# Designing a minibinder for a Reichenbachiella response regulator

The target is a response regulator from Reichenbachiella sp., possibly a single domain of the protein.

Target sequence: MNQIDHVLLVDDDVPTNFIHEVILKKTNRFKQIGSVLSATEALDYLQVSRPNLIFLDINMPALSGWDFIDQFRSLPLEQKENIVIIMLSTSMDPKDRQRAQICSEIQEFVSKPISVEKVEDILVSHF

Starting binder sequence: SKEREEFTKRMIRTSGQYITDKVQEMVDHPEEVTEEDIAELELLIAIYAMFVRQHVAAARAAQ

Modelled complex:
Amino acid sequence: MNQIDHVLLVDDDVPTNFIHEVILKKTNRFKQIGSVLSATEALDYLQVSRPNLIFLDINMPALSGWDFIDQFRSLPLEQKENIVIIMLSTSMDPKDRQRAQICSEIQEFVSKPISVEKVEDILVSHF
Amino acid sequence: SKEREEFTKRMIRTSGQYITDKVQEMVDHPEEVTEEDIAELELLIAIYAMFVRQHVAAARAAQ
């Protein structure tokens, strides 16, 4: 069983981040789990850390998950290489799904909350 | 909205499942239970109750 060094949760909803932390801990696949409450905090996090996996909520106040992706594109390669991004949504809106499909930075578009089974599938598919 | 209602239901089911799993682990291996485990369980229960209240309140408002 291979562990992933570092996962980052990005969601403005504190209860959702907590539930996702519980789920990620239950997989026993992550050495470090970080969480932040905004896209701005996520960008700051990338200045000092290199997560291998990001779970990114779409709908956040001020800067959305899409705004995060736009700014992530502008980062130097060494700050963004080898990072898998999974976009999360409360709904599977076809417009959001289509947008995620054409965005090379996003590996999957998944409904919230994520499950242990889905986390395992993501690890198999992308690690 | 209908999408938000379904999300709330999914959060209720998910938190409820992990409460059950956590309790079973603590019952099966009480010697391994830490204060952190107890704190986590308490937070899961609080979150579960919060989502249930939200769902009930939304259902009453729709009448």

Nothing here is measured experimentally: all structures and effects on binding are computational predictions.

## The face along target Phe18 to Lys26, and the binder's periphery

The first variant gives the binder lysine in place of Gly16, leucine in place of Tyr18 and glutamine in place of Leu43. Gly16 has no stable target contact, Tyr18 lies against the target's Val22, Ile23, Lys26 and Val116, and Leu43 rests on target Phe18. The combination is predicted to strengthen binding and becomes the parent sequence. Leu18 trades target Val116 for Ile19, Gln43 keeps the Phe18 contact, and Lys16 stays clear of the target. Leucine may fit this aliphatic patch better, and lysine favors a helix more than glycine does, but the effects cannot be separated.

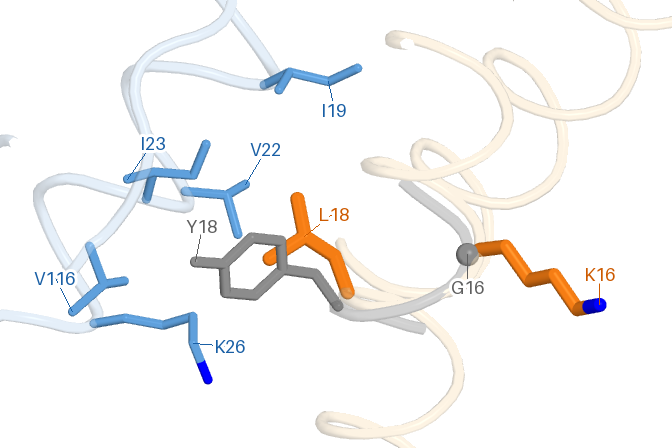
Leucine in place of Tyr18 and lysine in place of Gly16, with old side chains gray, new ones orange and target Ile19, Val22, Ile23, Lys26 and Val116 blue. Only one of the repeated predictions is pictured each time, with dashes for its possible hydrogen bonds; the description keeps to bonds found in a majority of the models.

Next comes glutamine in place of Glu5, a residue in the binder's first helix that does not engage the target. The variant outperforms the parent sequence in silico, and the mutation is carried forward. Gln5 makes no lasting contact either, so the contacts do not explain the gain.

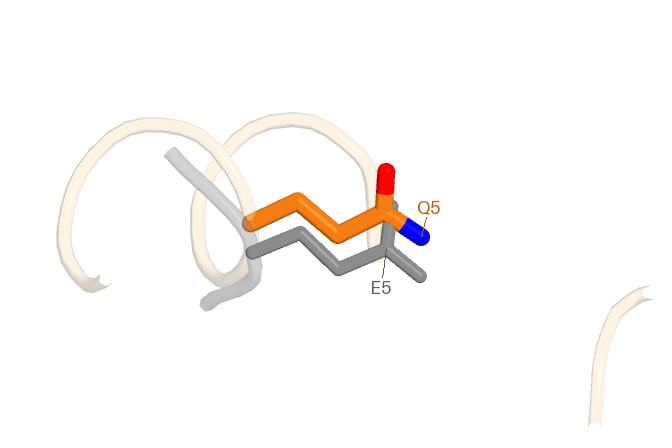
Glutamine in place of Glu5, with no target residue near enough to draw.

Leucine in place of Glu31 alters a binder loop residue with no regular target partner. The mutation is predicted to be harmless but no help, and is not kept. Leu31 is just as uninvolved in the interface.

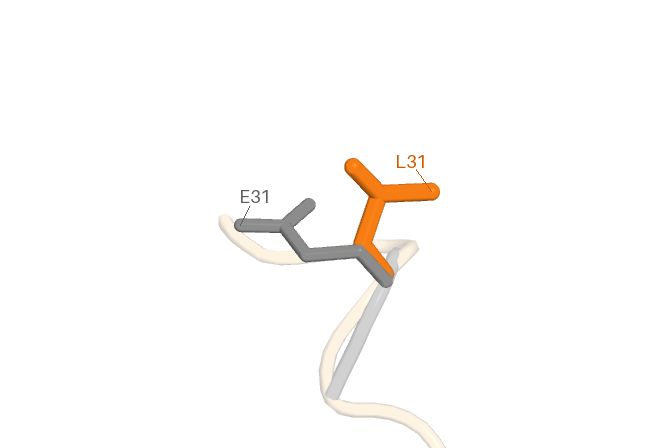
Leucine in place of Glu31, with no target residue within drawing range.

Another variant combines glutamine in place of Glu3, lysine in place of Glu25 and lysine in place of Leu44. On the target, these residues respectively touch Ser91, graze Lys26 and pack against Phe18. It ranks far worse and is dropped. Gln3 keeps Ser91, binder Lys25 has no steady partner, and Lys44 meets target Phe18 and Val22. Binder Thr14, Leu18 and Glu40 lose target Pro113, Ile23 and Val22, respectively. A long, charged side chain on a nonpolar patch may unsettle the interface, though it is not tested alone.

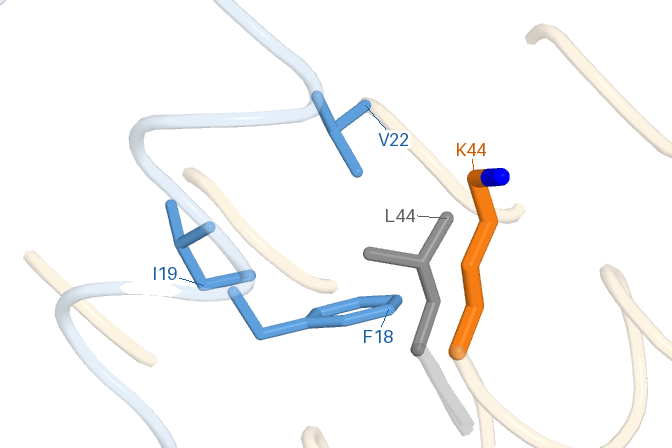
Lysine in place of Leu44, beside target Phe18, Ile19 and Val22.

The next variant has tyrosine in place of Phe7, valine in place of Thr14 and asparagine in place of Leu18. Phe7 sits against target Thr90, Lys112 and Pro113, Thr14 against Pro113, and Leu18 against Ile19, Val22, Ile23 and Lys26. By the model, this binder is much less likely to bind, so the parent sequence stands. Tyr7 and Val14 keep the old contacts, and Tyr7 adds a hydrogen bond to target Thr16. Asn18 retains Val22 and hydrogen-bonds to Lys26 but abandons Ile19 and Ile23, while binder Met11 and Glu40 also lose contacts. The new hydrogen bonds may be poor compensation for lost hydrophobic packing.

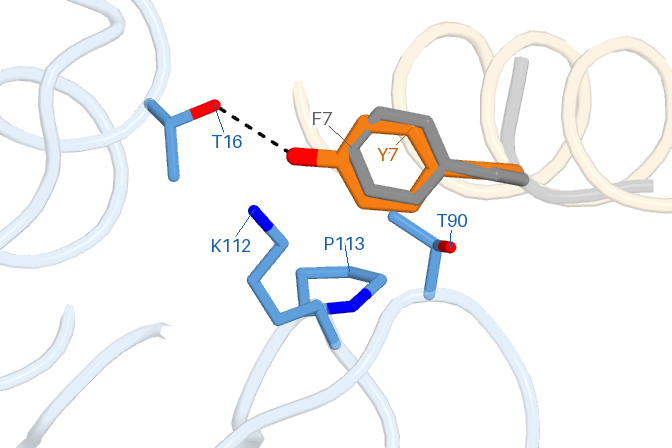
Tyrosine in place of Phe7, with target Thr16, Thr90, Lys112 and Pro113.

Isoleucine in place of Leu18 changes only the branching of the side chain that spans target Ile19, Val22, Ile23 and Lys26. The variant ranks about the same and is set aside. Ile18 touches just Ile19 and Ile23, suggesting that these isoleucines are the more important partners.

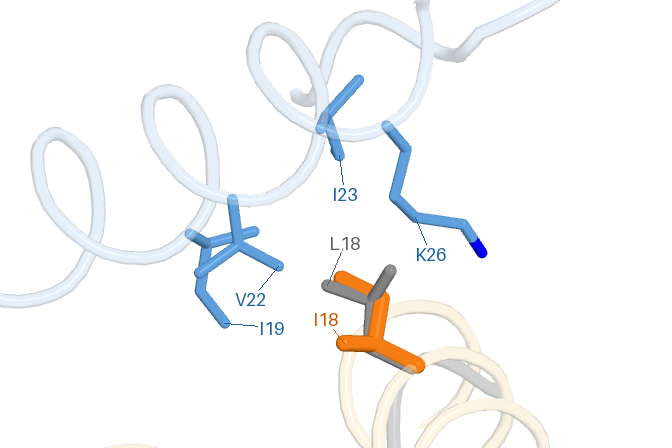
Isoleucine in place of Leu18, facing target Ile19, Val22, Ile23 and Lys26.

Glycine in place of Glu40 removes a side chain that packs against target Val22 and forms a salt bridge with target Lys25. Predicted binding is essentially unchanged, and glutamate stays. Gly40 only brushes target Phe18. The salt bridge appears dispensable, perhaps because water competes for charges at an interface's edge.

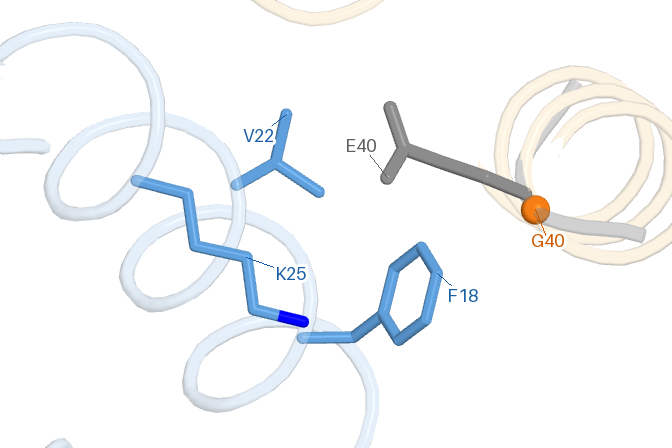
Glycine in place of Glu40, near target Phe18, Val22 and Lys25.

Serine in place of Gln43 shortens a binder residue resting on target Phe18. The variant performs on a par with the parent sequence in silico and is not adopted. Ser43 still reaches the ring, so length seems to matter little here.

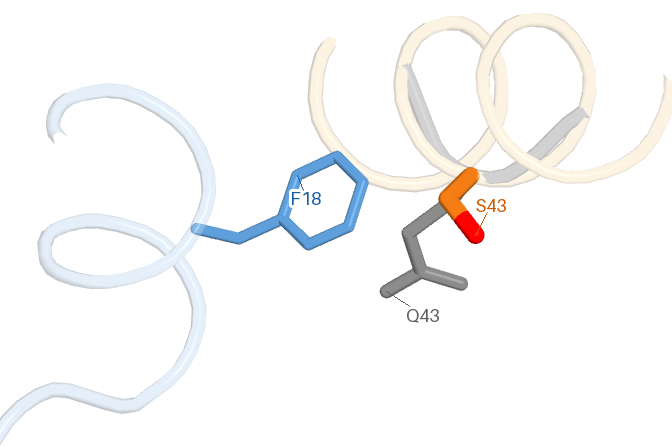
Serine in place of Gln43, next to target Phe18.

## The first helix, from target Ser91 and Pro113 to Lys26

Lysine in place of Glu3, glutamine in place of Phe7 and lysine in place of Arg10 arrive together. Glu3 touches target Ser91, and Phe7 covers Thr90, Lys112 and Pro113. Arg10 packs on Pro113 and hydrogen-bonds to the backbone of Thr90 and Lys112. The set is predicted to weaken binding greatly and is discarded. Lys3 scarcely reaches Ser91, Gln7 keeps only Thr90, and Lys10 keeps only Pro113. Binder Met11 and Leu18 also lose target Ile19. Plausibly, glutamine lacks the ring's broad packing surface, and lysine cannot bridge backbone carbonyls as arginine's guanidinium group can.

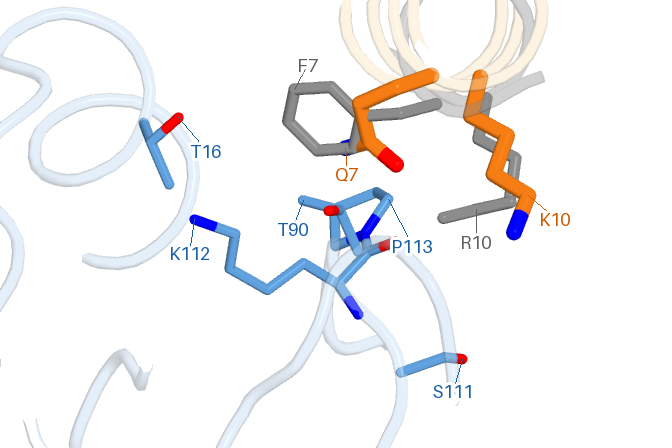
Glutamine in place of Phe7 and lysine in place of Arg10, with target Thr16, Thr90, Ser111, Lys112 and Pro113.

The following variant carries leucine in place of Glu3, phenylalanine in place of Met11 and serine in place of Asp21. Glu3 meets target Ser91, Met11 nestles among Thr16, Ile19 and Pro113, and Asp21 forms a salt bridge with Lys26 in the parent sequence. It underperforms badly in silico and is not retained. Leu3 keeps Ser91, and Ser21 reduces the salt bridge to a hydrogen bond. Phe11 adds target Lys112 to methionine's contacts, while binder Phe7 loses it. The rigid ring may crowd its neighbor, although either other mutation could contribute.

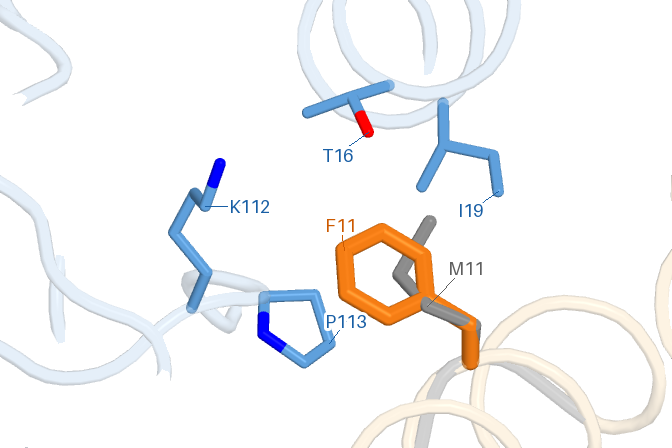
Phenylalanine in place of Met11, among target Thr16, Ile19, Lys112 and Pro113.

Leucine in place of Phe7 and leucine in place of Met11 are then paired with serine in place of Glu40. Phe7 and Met11 share target Pro113 and reach Thr90, Lys112, Thr16 and Ile19 between them, while Glu40 meets Val22 and Lys25. The mutations are predicted to be very harmful and are dropped. The complex has no reliable predicted arrangement, so new contacts cannot be read. Since position 40 tolerates glycine, suspicion falls on the leucines: hydrophobicity without the matching shape may not suffice.

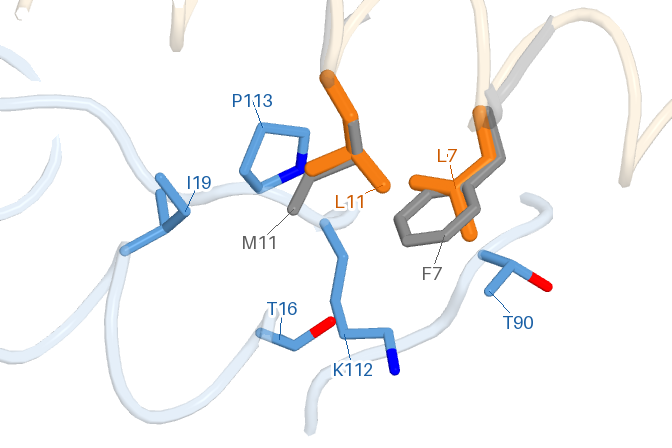
Leucine in place of both Phe7 and Met11, overlaid on the parent sequence's pose with target Thr16, Ile19, Thr90, Lys112 and Pro113.

A further variant uses leucine in place of Glu3, asparagine in place of Asp21 and isoleucine in place of Glu25. Glu3 contacts target Ser91, Asp21 pairs with Lys26, and Glu25 skims that same lysine. This ranks far worse, leaving the parent sequence unchanged. The model cannot place the binder with confidence. Losing negative charge near target Lys26 is a possible cause, but the mutation at position 3 could also matter.

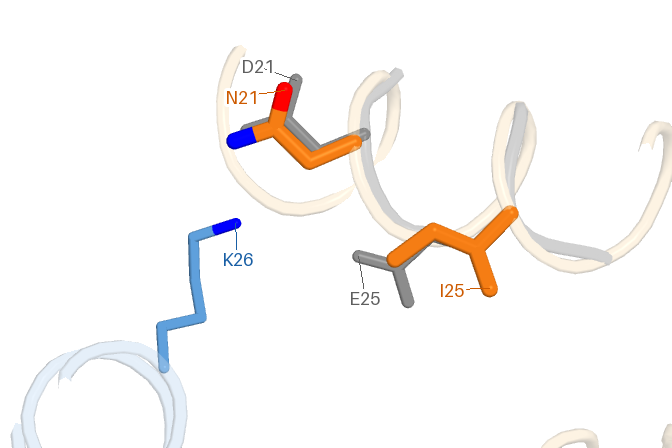
Asparagine in place of Asp21 and isoleucine in place of Glu25, laid onto the parent sequence's pose beside target Lys26.

## The second helix, across target Pro15, Phe18 and Val22

Tyrosine in place of Leu44 changes a binder residue packed against target Phe18. This single mutation is predicted to weaken binding sharply and is rejected. Tyr44 touches target Phe18 and Val22, but binder Thr14, Leu18 and Glu40 lose the same contacts as in the Lys44 variant. The shared pattern suggests that long or bulky side chains here push the surfaces out of register.

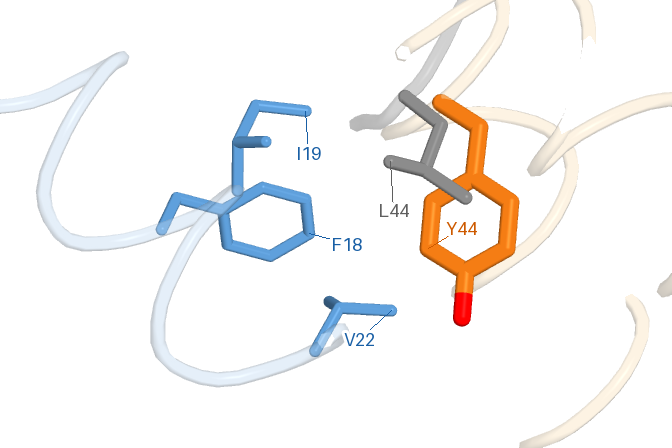
Tyrosine in place of Leu44, against target Phe18, Ile19 and Val22.

Leucine in place of Glu31 returns, now with isoleucine in place of Leu44 and tyrosine in place of Phe51. Glu31 has no target partner, Leu44 rests on target Phe18, and Phe51 on Pro15. By the model, the variant is more likely to bind, and it becomes the parent sequence. Leu31 remains uninvolved, Ile44 shifts to Val22, and Tyr51 exchanges Pro15 packing for a hydrogen bond to target Asp13. Binder Met11 loses target Thr16. Because Leu31 is neutral alone, the gain probably comes from the compact isoleucine, the hydroxyl pairing with a carboxylate, or both.

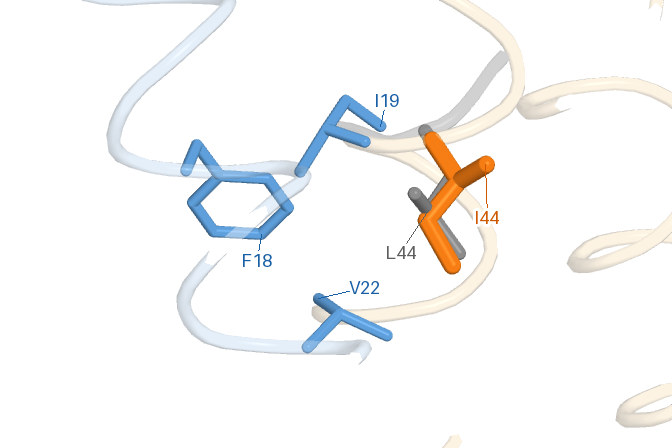
Isoleucine in place of Leu44, with target Phe18, Ile19 and Val22.

Valine in place of Ile44 trims the side chain that now contacts target Val22. The change is predicted to be neutral, so isoleucine stays. Val44 packs against target Phe18 and Ile19 instead, and binder Leu18 loses Lys26. Compact aliphatic residues seem able to settle here in different ways.

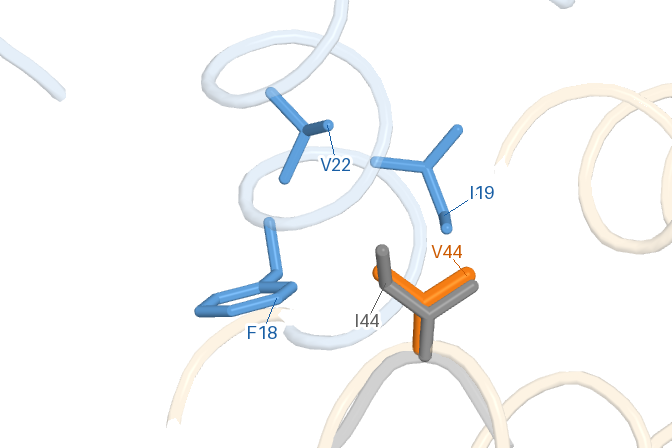
Valine in place of Ile44, beside target Phe18, Ile19 and Val22.

Arginine in place of Glu25, tyrosine in place of Glu40 and asparagine in place of Met50 form another variant. Glu25 grazes target Lys26, Glu40 meets target Val22 and Lys25, and Met50 covers Pro15. It underperforms the parent sequence by a wide margin in silico and is discarded. Arg25 and Asn50 make no stable contacts, Tyr40 lies on target Phe18, Val22 and Lys25 without the salt bridge, and binder Leu18 loses Lys26. Uncovering Pro15, placing positive charge near Lys26 or crowding by tyrosine could each contribute.

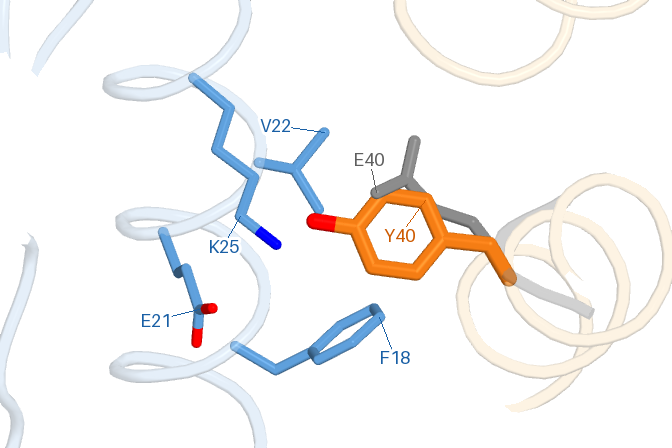
Tyrosine in place of Glu40, with target Phe18, Glu21, Val22 and Lys25.

## The resulting interface

The best design carries Gln5, Lys16, Leu18, Leu31, Gln43, Ile44 and Tyr51. It ranks far better than the starting binder, and its interface is predicted with confidence.

Best binder sequence: SKERQEFTKRMIRTSKQLITDKVQEMVDHPLEVTEEDIAELEQIIAIYAMYVRQHVAAARAAQ

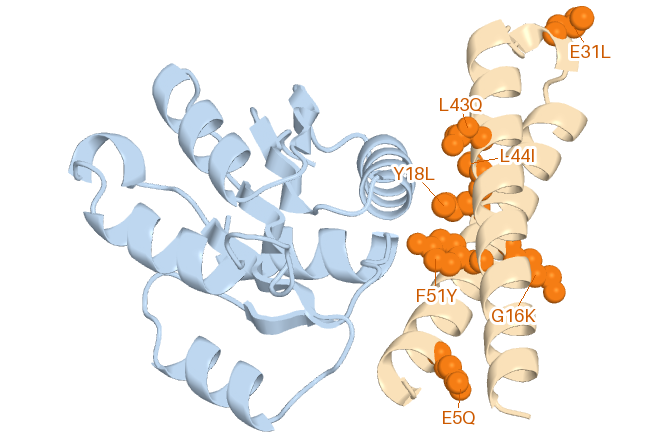
The whole final complex, with the target pale blue, the binder pale orange and side chains that differ from the start as orange spheres.

On the binder's first helix, the predictions favor keeping aromatic Phe7, flexible Met11 and backbone-bonding Arg10 around target Pro113, although these are only tested in combinations. Position 18 suits leucine or isoleucine against target Ile19 and Ile23, and acidic residues at 21 and 25 appear preferable near target Lys26.

On the second helix, the predictions favor a compact aliphatic residue at 44. The best design also keeps Ile47, never varied, across target Pro15, Phe18 and Ile19, with Met50 on Pro15 and Tyr51 hydrogen-bonded to Asp13. Positions 40 and 43 tolerate small residues. The clearest thing to avoid is a bulky ring at 44. More tentatively, the predictions argue against lysine there, reshaping the cluster at 7, 10 and 11, and short polar replacements at 18 or 50.